# Designing a minibinder against an Acinetobacter LprI-domain protein

The target is a lysozyme inhibitor LprI N-terminal domain-containing protein from Acinetobacter.

Target sequence: MKNRFLSLLGFSLLACASFNASANTSSDSIRAELEKLRLVNVKCAAVSNDPFDAKHLNCYTNVYNRASQLGSLASKYINNEEAPRVLADHNRNFTQLLANCDQLYAGQTAKYKTLSMQCKATNKLGWAMFIPALMK

Its binding site is mostly helical, mixing aromatic and aliphatic side chains with polar ones. The binder is an 83-residue miniprotein that meets this surface with its third and fourth helices.

Starting binder: MTKVEKTKKAILEKDPDEEKVVELIAELDSDEALELLNDLMPPAIKAAKTDEKKEVELSKFYQLVQEQLFDAWIEEGEENLGN

Predicted starting complex, target first:
Amino acid sequence: MKNRFLSLLGFSLLACASFNASANTSSDSIRAELEKLRLVNVKCAAVSNDPFDAKHLNCYTNVYNRASQLGSLASKYINNEEAPRVLADHNRNFTQLLANCDQLYAGQTAKYKTLSMQCKATNKLGWAMFIPALMK
Amino acid sequence: MTKVEKTKKAILEKDPDEEKVVELIAELDSDEALELLNDLMPPAIKAAKTDEKKEVELSKFYQLVQEQLFDAWIEEGEENLGN
Repeated sequence: MKNRFLSLLGFSLLACASFNASANTSSDSIRAELEKLRLVNVKCAAVSNDPFDAKHLNCYTNVYNRASQLGSLASKYINNEEAPRVLADHNRNFTQLLANCDQLYAGQTAKYKTLSMQCKATNKLGWAMFIPALMK
Repeated sequence: MTKVEKTKKAILEKDPDEEKVVELIAELDSDEALELLNDLMPPAIKAAKTDEKKEVELSKFYQLVQEQLFDAWIEEGEENLGN
């Protein structure tokens, strides 16, 4: 009873605190996670020997979503007086770059859906990797 | 010619010299790389409609410029915001 209850409660509280303290507030920790994700992005082309396999699209979609989460997380801890001006320009450029992916790969085939998401995942990684510089 | 115009011209040649293009891209700062990405959109969209070989080639170079843009943003951000 005592060990199980304390372990369960401590795990839940420790996991939240550890997650927030280690992953959410350290620019180096977030950069490290983004670099691992950049490597996953490179490997998405090789997740299947069939170039039309949906696994490629799913891989890039996961990179896109995870990069978005990490960049949004870093954004909560921005601590730089220049940040509002720099972010406004950065976000505007990023929005245009995402739109370019859809324009460049406008086809409805599995090929173009995958290429568009590869383009978007690369852009989202770039966006997210800049944000940690603003946490100081 | 600007670095952007020179790099665009090298990319849009009939048979681009990839080594030369890579060297030109590596010299671009973030503003120049962003400008080039936008300038490549019209010829890339045209190639997607008319020339599969050119489309594949331009998609490769477009991605190289994307990577240069983000590398330059990170480097410039670190220089402008301290260590």

Nothing here is measured in a laboratory: the structures are predicted, and each effect is judged by a computed interface score. All mutations are in the binder, and each round is compared with the parent, the best design so far.

## Round 1: E55L

With E55L, on helix 4, predicted affinity is much higher. Glutamate has no stable partner, whereas leucine nestles against target Tyr105, Tyr112 and Leu115. This nonpolar cluster probably suits a hydrocarbon side chain better than a carboxylate, which is costly to strip of water. E55L is carried forward.

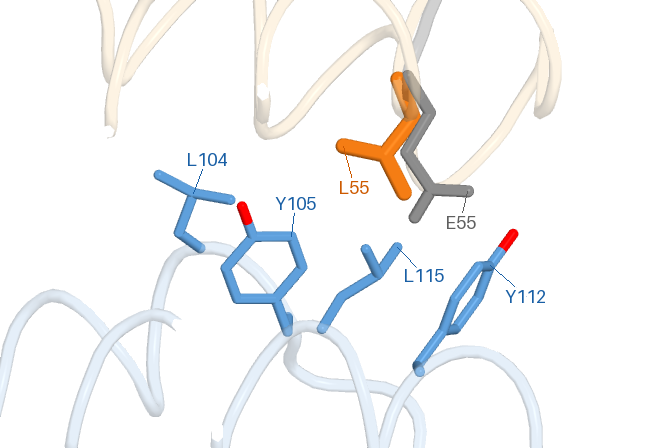
E55L near target Tyr105, Tyr112 and Leu115 (blue), with the old side chain (gray) overlaid on the pose of the new one (orange). Each close-up shows one of several predicted models, with close polar atoms joined by dashes; the description keeps to bonds found in a majority of the models.

## Round 2: A26W

A26W, on helix 2, is predicted to impair binding and is dropped. Neither alanine nor tryptophan makes lasting contact with the target, so the contacts do not explain the decline.

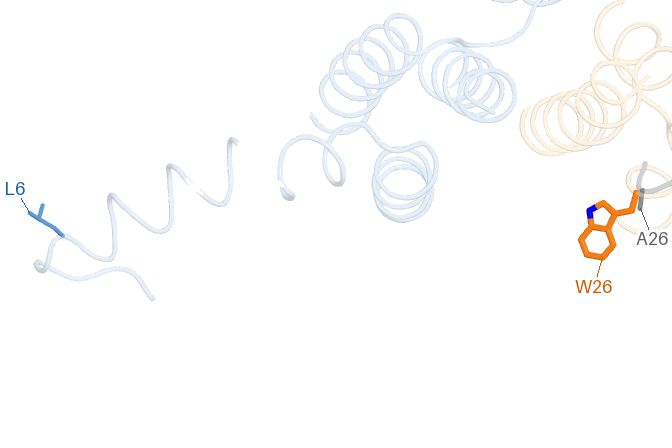
A26W with target Leu6.

## Round 3: F70D

Computed binding goes down sharply with F70D, and the parent stays. On helix 4, binder Phe70 lies against target Phe94, Leu97, Thr122, Asn123 and Gly126. Aspartate reaches only Gly126, and is probably too short and too polar to replace the ring.

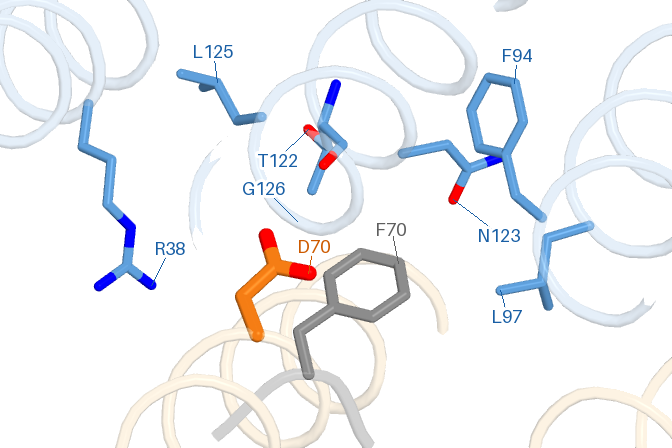
F70D among target Phe94, Leu97, Thr122, Asn123 and Gly126.

## Round 4: F70K

F70K is far inferior by the score and is discarded. Lysine touches target Gly126 and Met129 but loses the ring's other partners, and the binder shifts. Since both charges fare badly, this spot appears to need nonpolar bulk.

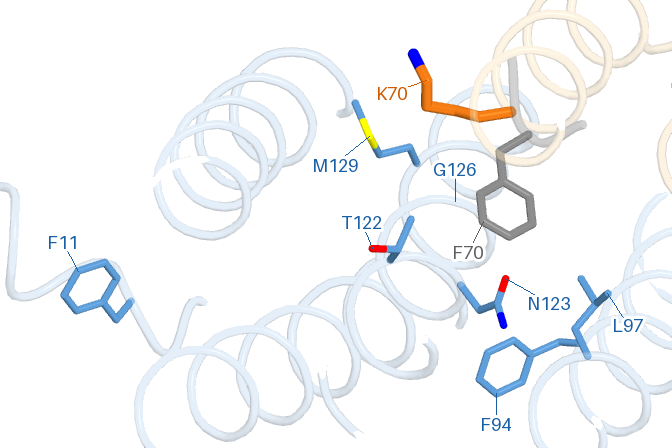
F70K with target Phe94, Leu97, Gly126 and Met129.

## Round 5: E67T

Predicted binding is reduced by E67T, on helix 4, so the parent stands. Glutamate only grazes target Leu6 and Thr122, and threonine only Thr122. Such marginal contacts offer no clear explanation.

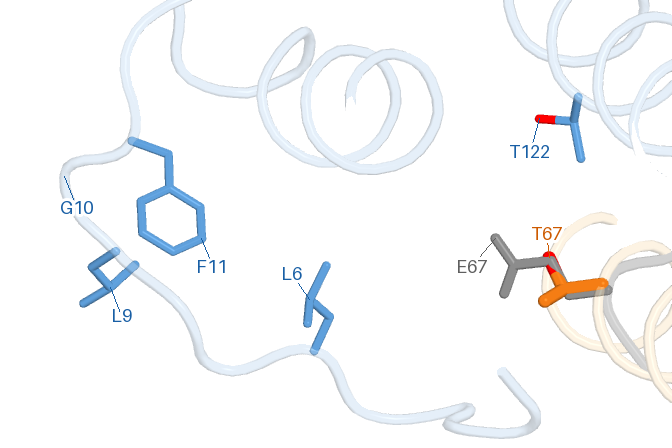
E67T near target Leu6 and Thr122.

## Round 6: S59Q/E67Q

The helix 4 pair S59Q/E67Q gives much lower predicted affinity and is not kept. Binder Gln59 retains serine's hydrogen bond to target Tyr105 and also presses against it, while binder Gln67 loses glutamate's faint contacts. The binder moves, parting its Leu55 from that tyrosine. Crowding at position 59 is plausible, but neither mutation is tested alone.

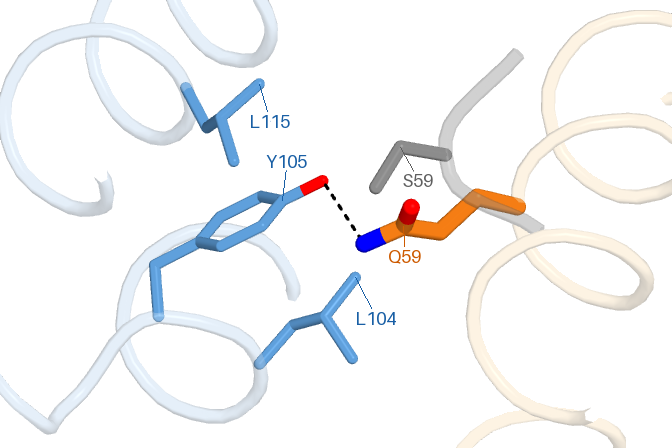
S59Q beside target Leu104, Tyr105 and Leu115.

## Round 7: L55R

L55R is predicted to impair binding severely, so leucine stays. Arginine keeps target Tyr112 but loses Tyr105 and Leu115 as the binder changes position. Together with the starting glutamate, this suggests that the cluster disfavors charge of either sign.

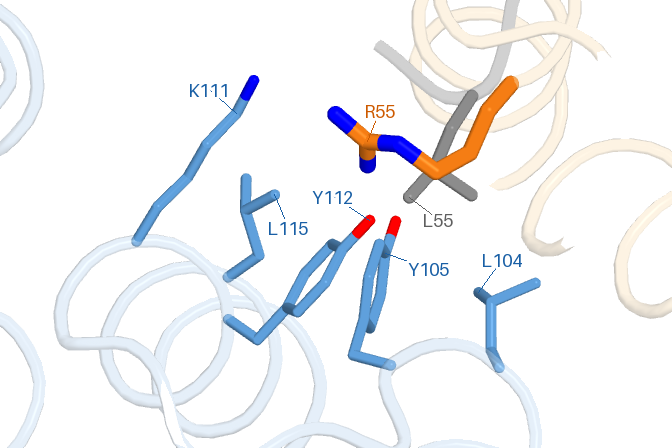
L55R with target Tyr105, Lys111, Tyr112 and Leu115.

## Round 8: Y62F

With Y62F, on helix 4, predicted binding is greatly reduced, and the parent is retained. Tyrosine rests on target Leu104 and Cys119; phenylalanine merely brushes Cys119, and binder Gln66 loses its hydrogen bond to that residue's backbone. Only a hydroxyl is removed, so it may help to seat the ring.

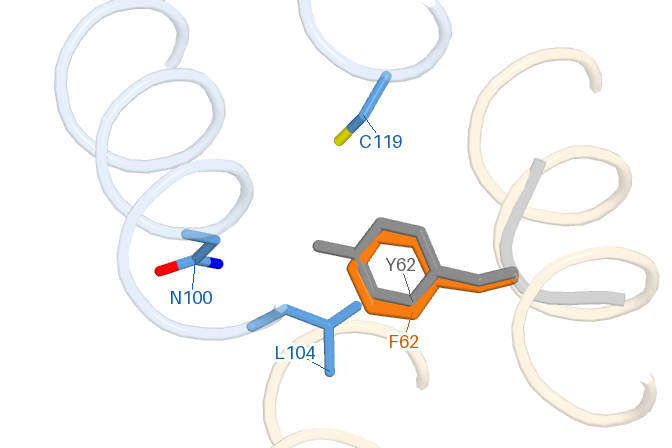
Y62F near target Asn100, Leu104 and Cys119.

## Round 9: Q66V/F70K

Computed binding goes down steeply with Q66V/F70K, which is set aside. In the parent, binder Gln66 hydrogen-bonds to the backbone of target Cys119 and, like binder Phe70, touches target Thr122. The variant cannot be placed reliably, so its contacts are unknown. F70K is already damaging alone, leaving valine's share uncertain.

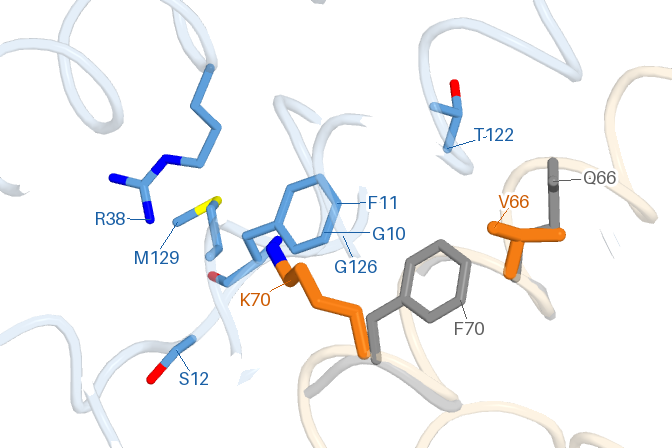
Q66V/F70K laid onto the parent's pose, near target Thr122, Gly126 and Met129.

## Round 10: Y62L

Predicted affinity is far lower with Y62L, and tyrosine stays. Leucine loses target Cys119 and scarcely reaches Leu104, while binder Met41 leaves target Gln103 and Leu104. Taken with Y62F, this suggests that hydrophobicity alone cannot replace tyrosine's reach and polar tip.

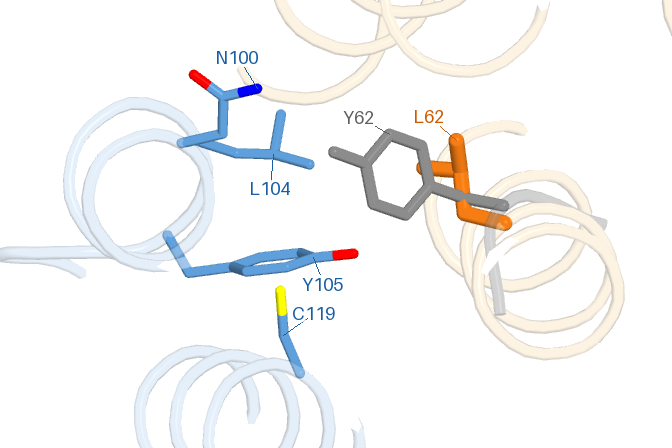
Y62L with target Asn100, Leu104, Tyr105 and Cys119.

## Round 11: S59E/L69M

S59E/L69M is greatly inferior by the score and is dropped. The parent's Ser59 hydrogen-bonds to target Tyr105, and its Leu69, also on helix 4, skims target Leu97. No dependable arrangement emerges for the variant. A larger residue at position 59 is again a suspect, though the two effects cannot be separated.

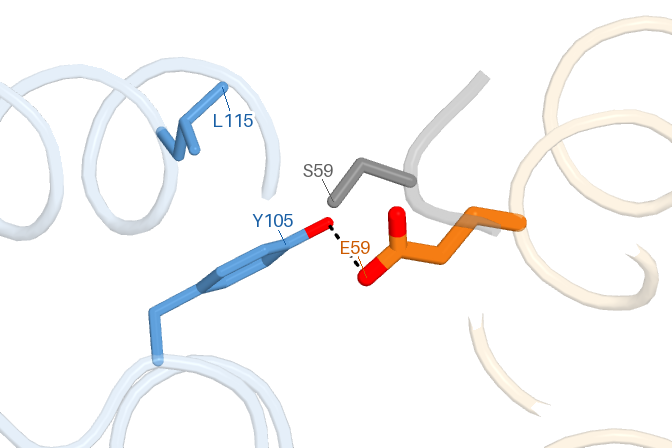
S59E near target Tyr105 and Leu115.

## Round 12: E52F

E52F, on helix 4, sharply reduces predicted binding and is not adopted. Both side chains lie against target Lys111 and Tyr112, but only glutamate forms a salt bridge with the lysine. Losing that charge pair is the likely cost: unlike the starting binder's Glu55, this glutamate has a partner.

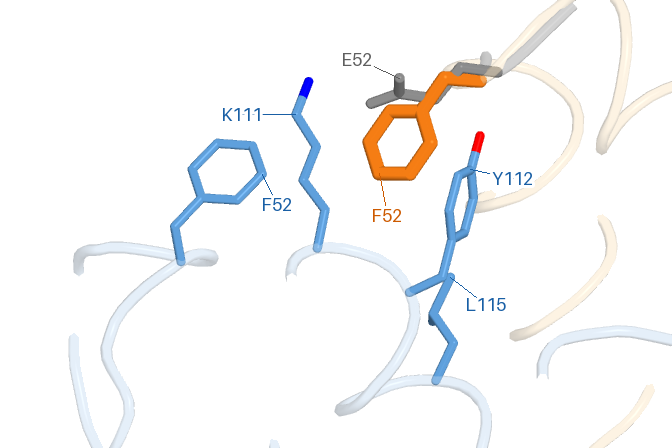
E52F beside target Lys111 and Tyr112.

## Round 13: A44I

Computed binding goes up with A44I, on helix 3. Both residues touch target Leu104, but the larger isoleucine probably covers it more fully. Elsewhere, binder Ala48 gains contact with target Tyr112, and binder Leu81 with target Ala133. The parent becomes A44I/E55L.

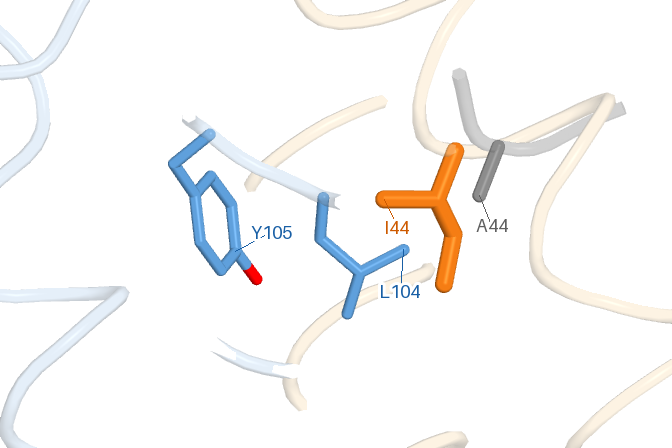
A44I beside target Leu104 and Tyr105.

## Round 14: I44R

I44R gives far lower predicted affinity, so isoleucine remains. Arginine gives up target Leu104 without finding another stable partner, and the binder is displaced. A long, charged side chain seems poorly matched to a surface that accepts alanine and isoleucine.

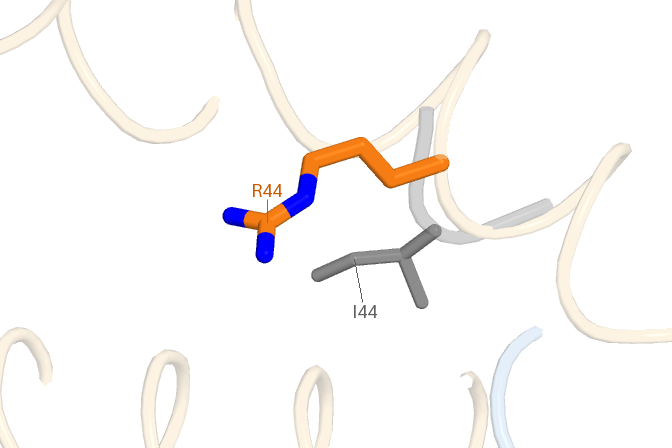
I44R with the old binder laid onto the new pose and no target residue near enough to draw.

## Round 15: I45K/F70I

Predicted binding is essentially unchanged by I45K/F70I, and the parent is kept. On helix 3, binder Lys45 retains isoleucine's contact with target Leu104 and adds Gln103. Binder Ile70 keeps target Thr122 and Gly126, trading Leu97 and Asn123 for Phe94. A nonpolar replacement for the ring seems tolerable, although the mutations could offset each other.

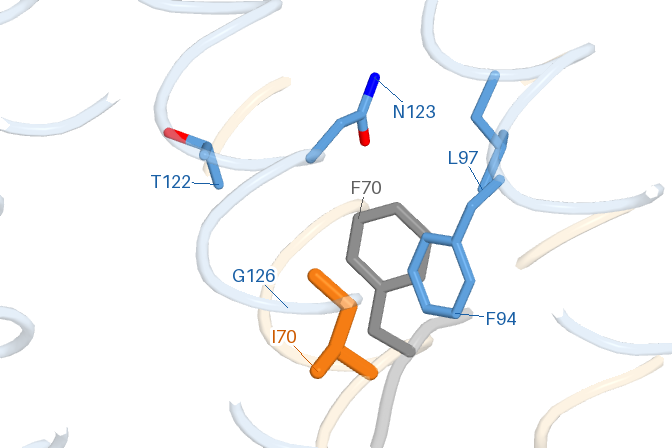
F70I among target Phe94, Leu97, Thr122, Asn123 and Gly126.

## Round 16: A48V/L55F

A48V/L55F is predicted to impair binding greatly and is discarded. Binder Val48, on helix 3, touches target Tyr112 as alanine does. Binder Phe55 keeps target Tyr105 and Tyr112 but loses Leu115, and the binder repositions. Enlarging two neighbors of the same tyrosine may overcrowd it, but neither mutation can be blamed individually.

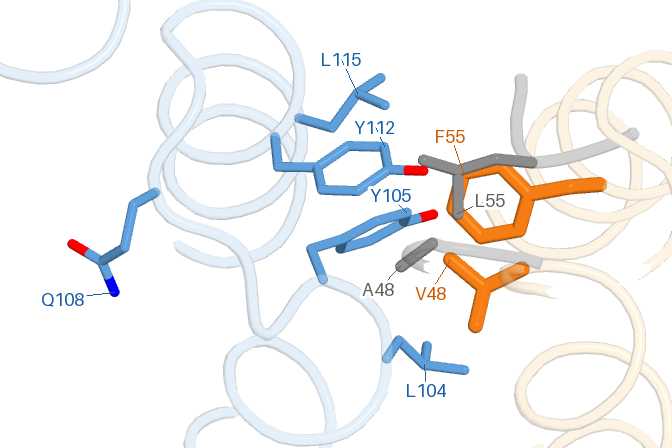
A48V/L55F near target Tyr105, Tyr112 and Leu115.

## Round 17: L69A

With L69A, computed binding stays about level, and the parent is retained. Leucine makes only glancing contact with target Leu97, and alanine has no steady partner. This side chain apparently contributes little to the interface.

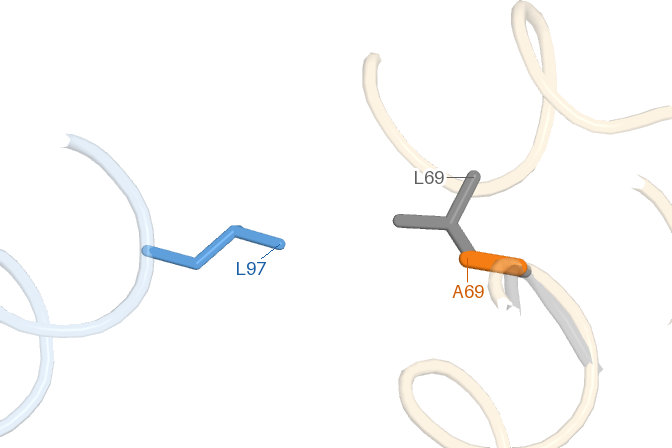
L69A with target Leu97.

## Round 18: A48K/F70I

A48K/F70I is about equal by the score and is not carried forward. Binder Lys48 still meets target Tyr112, now also through a backbone hydrogen bond, and adds hydrogen bonds to the backbone of target Leu104 and Ala106. Of phenylalanine's partners, binder Ile70 retains only target Gly126, and binder Leu55 loses target Tyr105 and Tyr112. The polar gains may balance the lost packing.

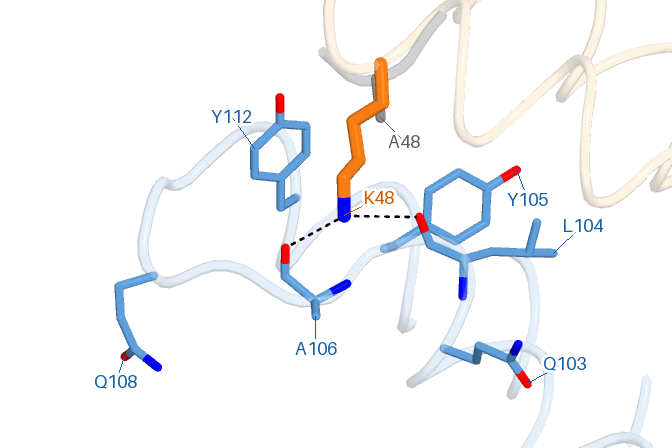
A48K near target Leu104, Ala106 and Tyr112.

## Round 19: L55V/G77A

Predicted binding is improved by L55V/G77A, and both mutations are kept. Valine preserves leucine's contacts with target Tyr105, Tyr112 and Leu115. Farther along helix 4, binder Ala77 settles against target Phe130, which glycine hardly reaches. Alanine also generally stabilizes helices relative to glycine, but the gain cannot be assigned to either mutation alone.

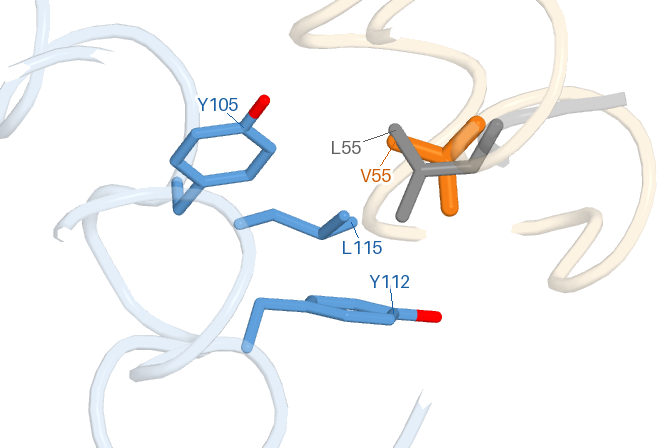
L55V beside target Tyr105, Tyr112 and Leu115.

## The resulting design

The best design overall is A44I/E55V/G77A relative to the start. Its predicted affinity is much higher than the starting binder's, and its interface is modelled with confidence.

Final binder: MTKVEKTKKAILEKDPDEEKVVELIAELDSDEALELLNDLMPPIIKAAKTDEKKVVELSKFYQLVQEQLFDAWIEEAEENLGN

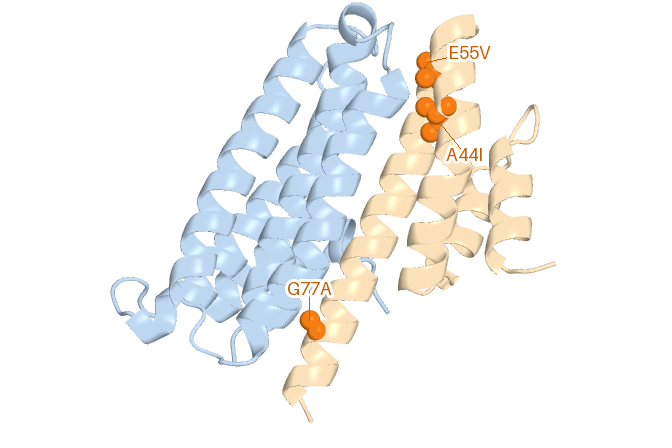
The final complex, with the target pale blue, the binder pale orange and side chains that differ from the start as orange spheres.

## What this target wants from a binder

The predictions favor moderately sized aliphatic side chains around target Leu104, Tyr105, Tyr112 and Leu115: isoleucine at binder position 44, and leucine or valine at 55. Toward target Phe94, Leu97 and Gly126, they favor nonpolar bulk at binder position 70, with phenylalanine retained and isoleucine tolerated in the pairs tried. Binder Trp73, Ile74 and Ala77 extend the packing over target Phe130, although the first two are never varied and alanine is tested only alongside binder Val55.

The favored designs also keep specific polar groups. Binder Glu52 pairs with target Lys111, and binder Tyr62 is preferred to both phenylalanine and leucine. Binder Ser59 and Gln66 hydrogen-bond to target Tyr105 and the Cys119 backbone respectively, though the evidence for keeping them comes only from paired mutations.

The predictions argue against charge at binder positions 55 and 70, arginine at 44, and loss of the salt bridge at 52 or the hydroxyl at 62. More tentatively, they disfavor larger residues at 59, or at 48 and 55 together. A26W and E67T add a caution: even positions with little target contact can lower predicted affinity when changed.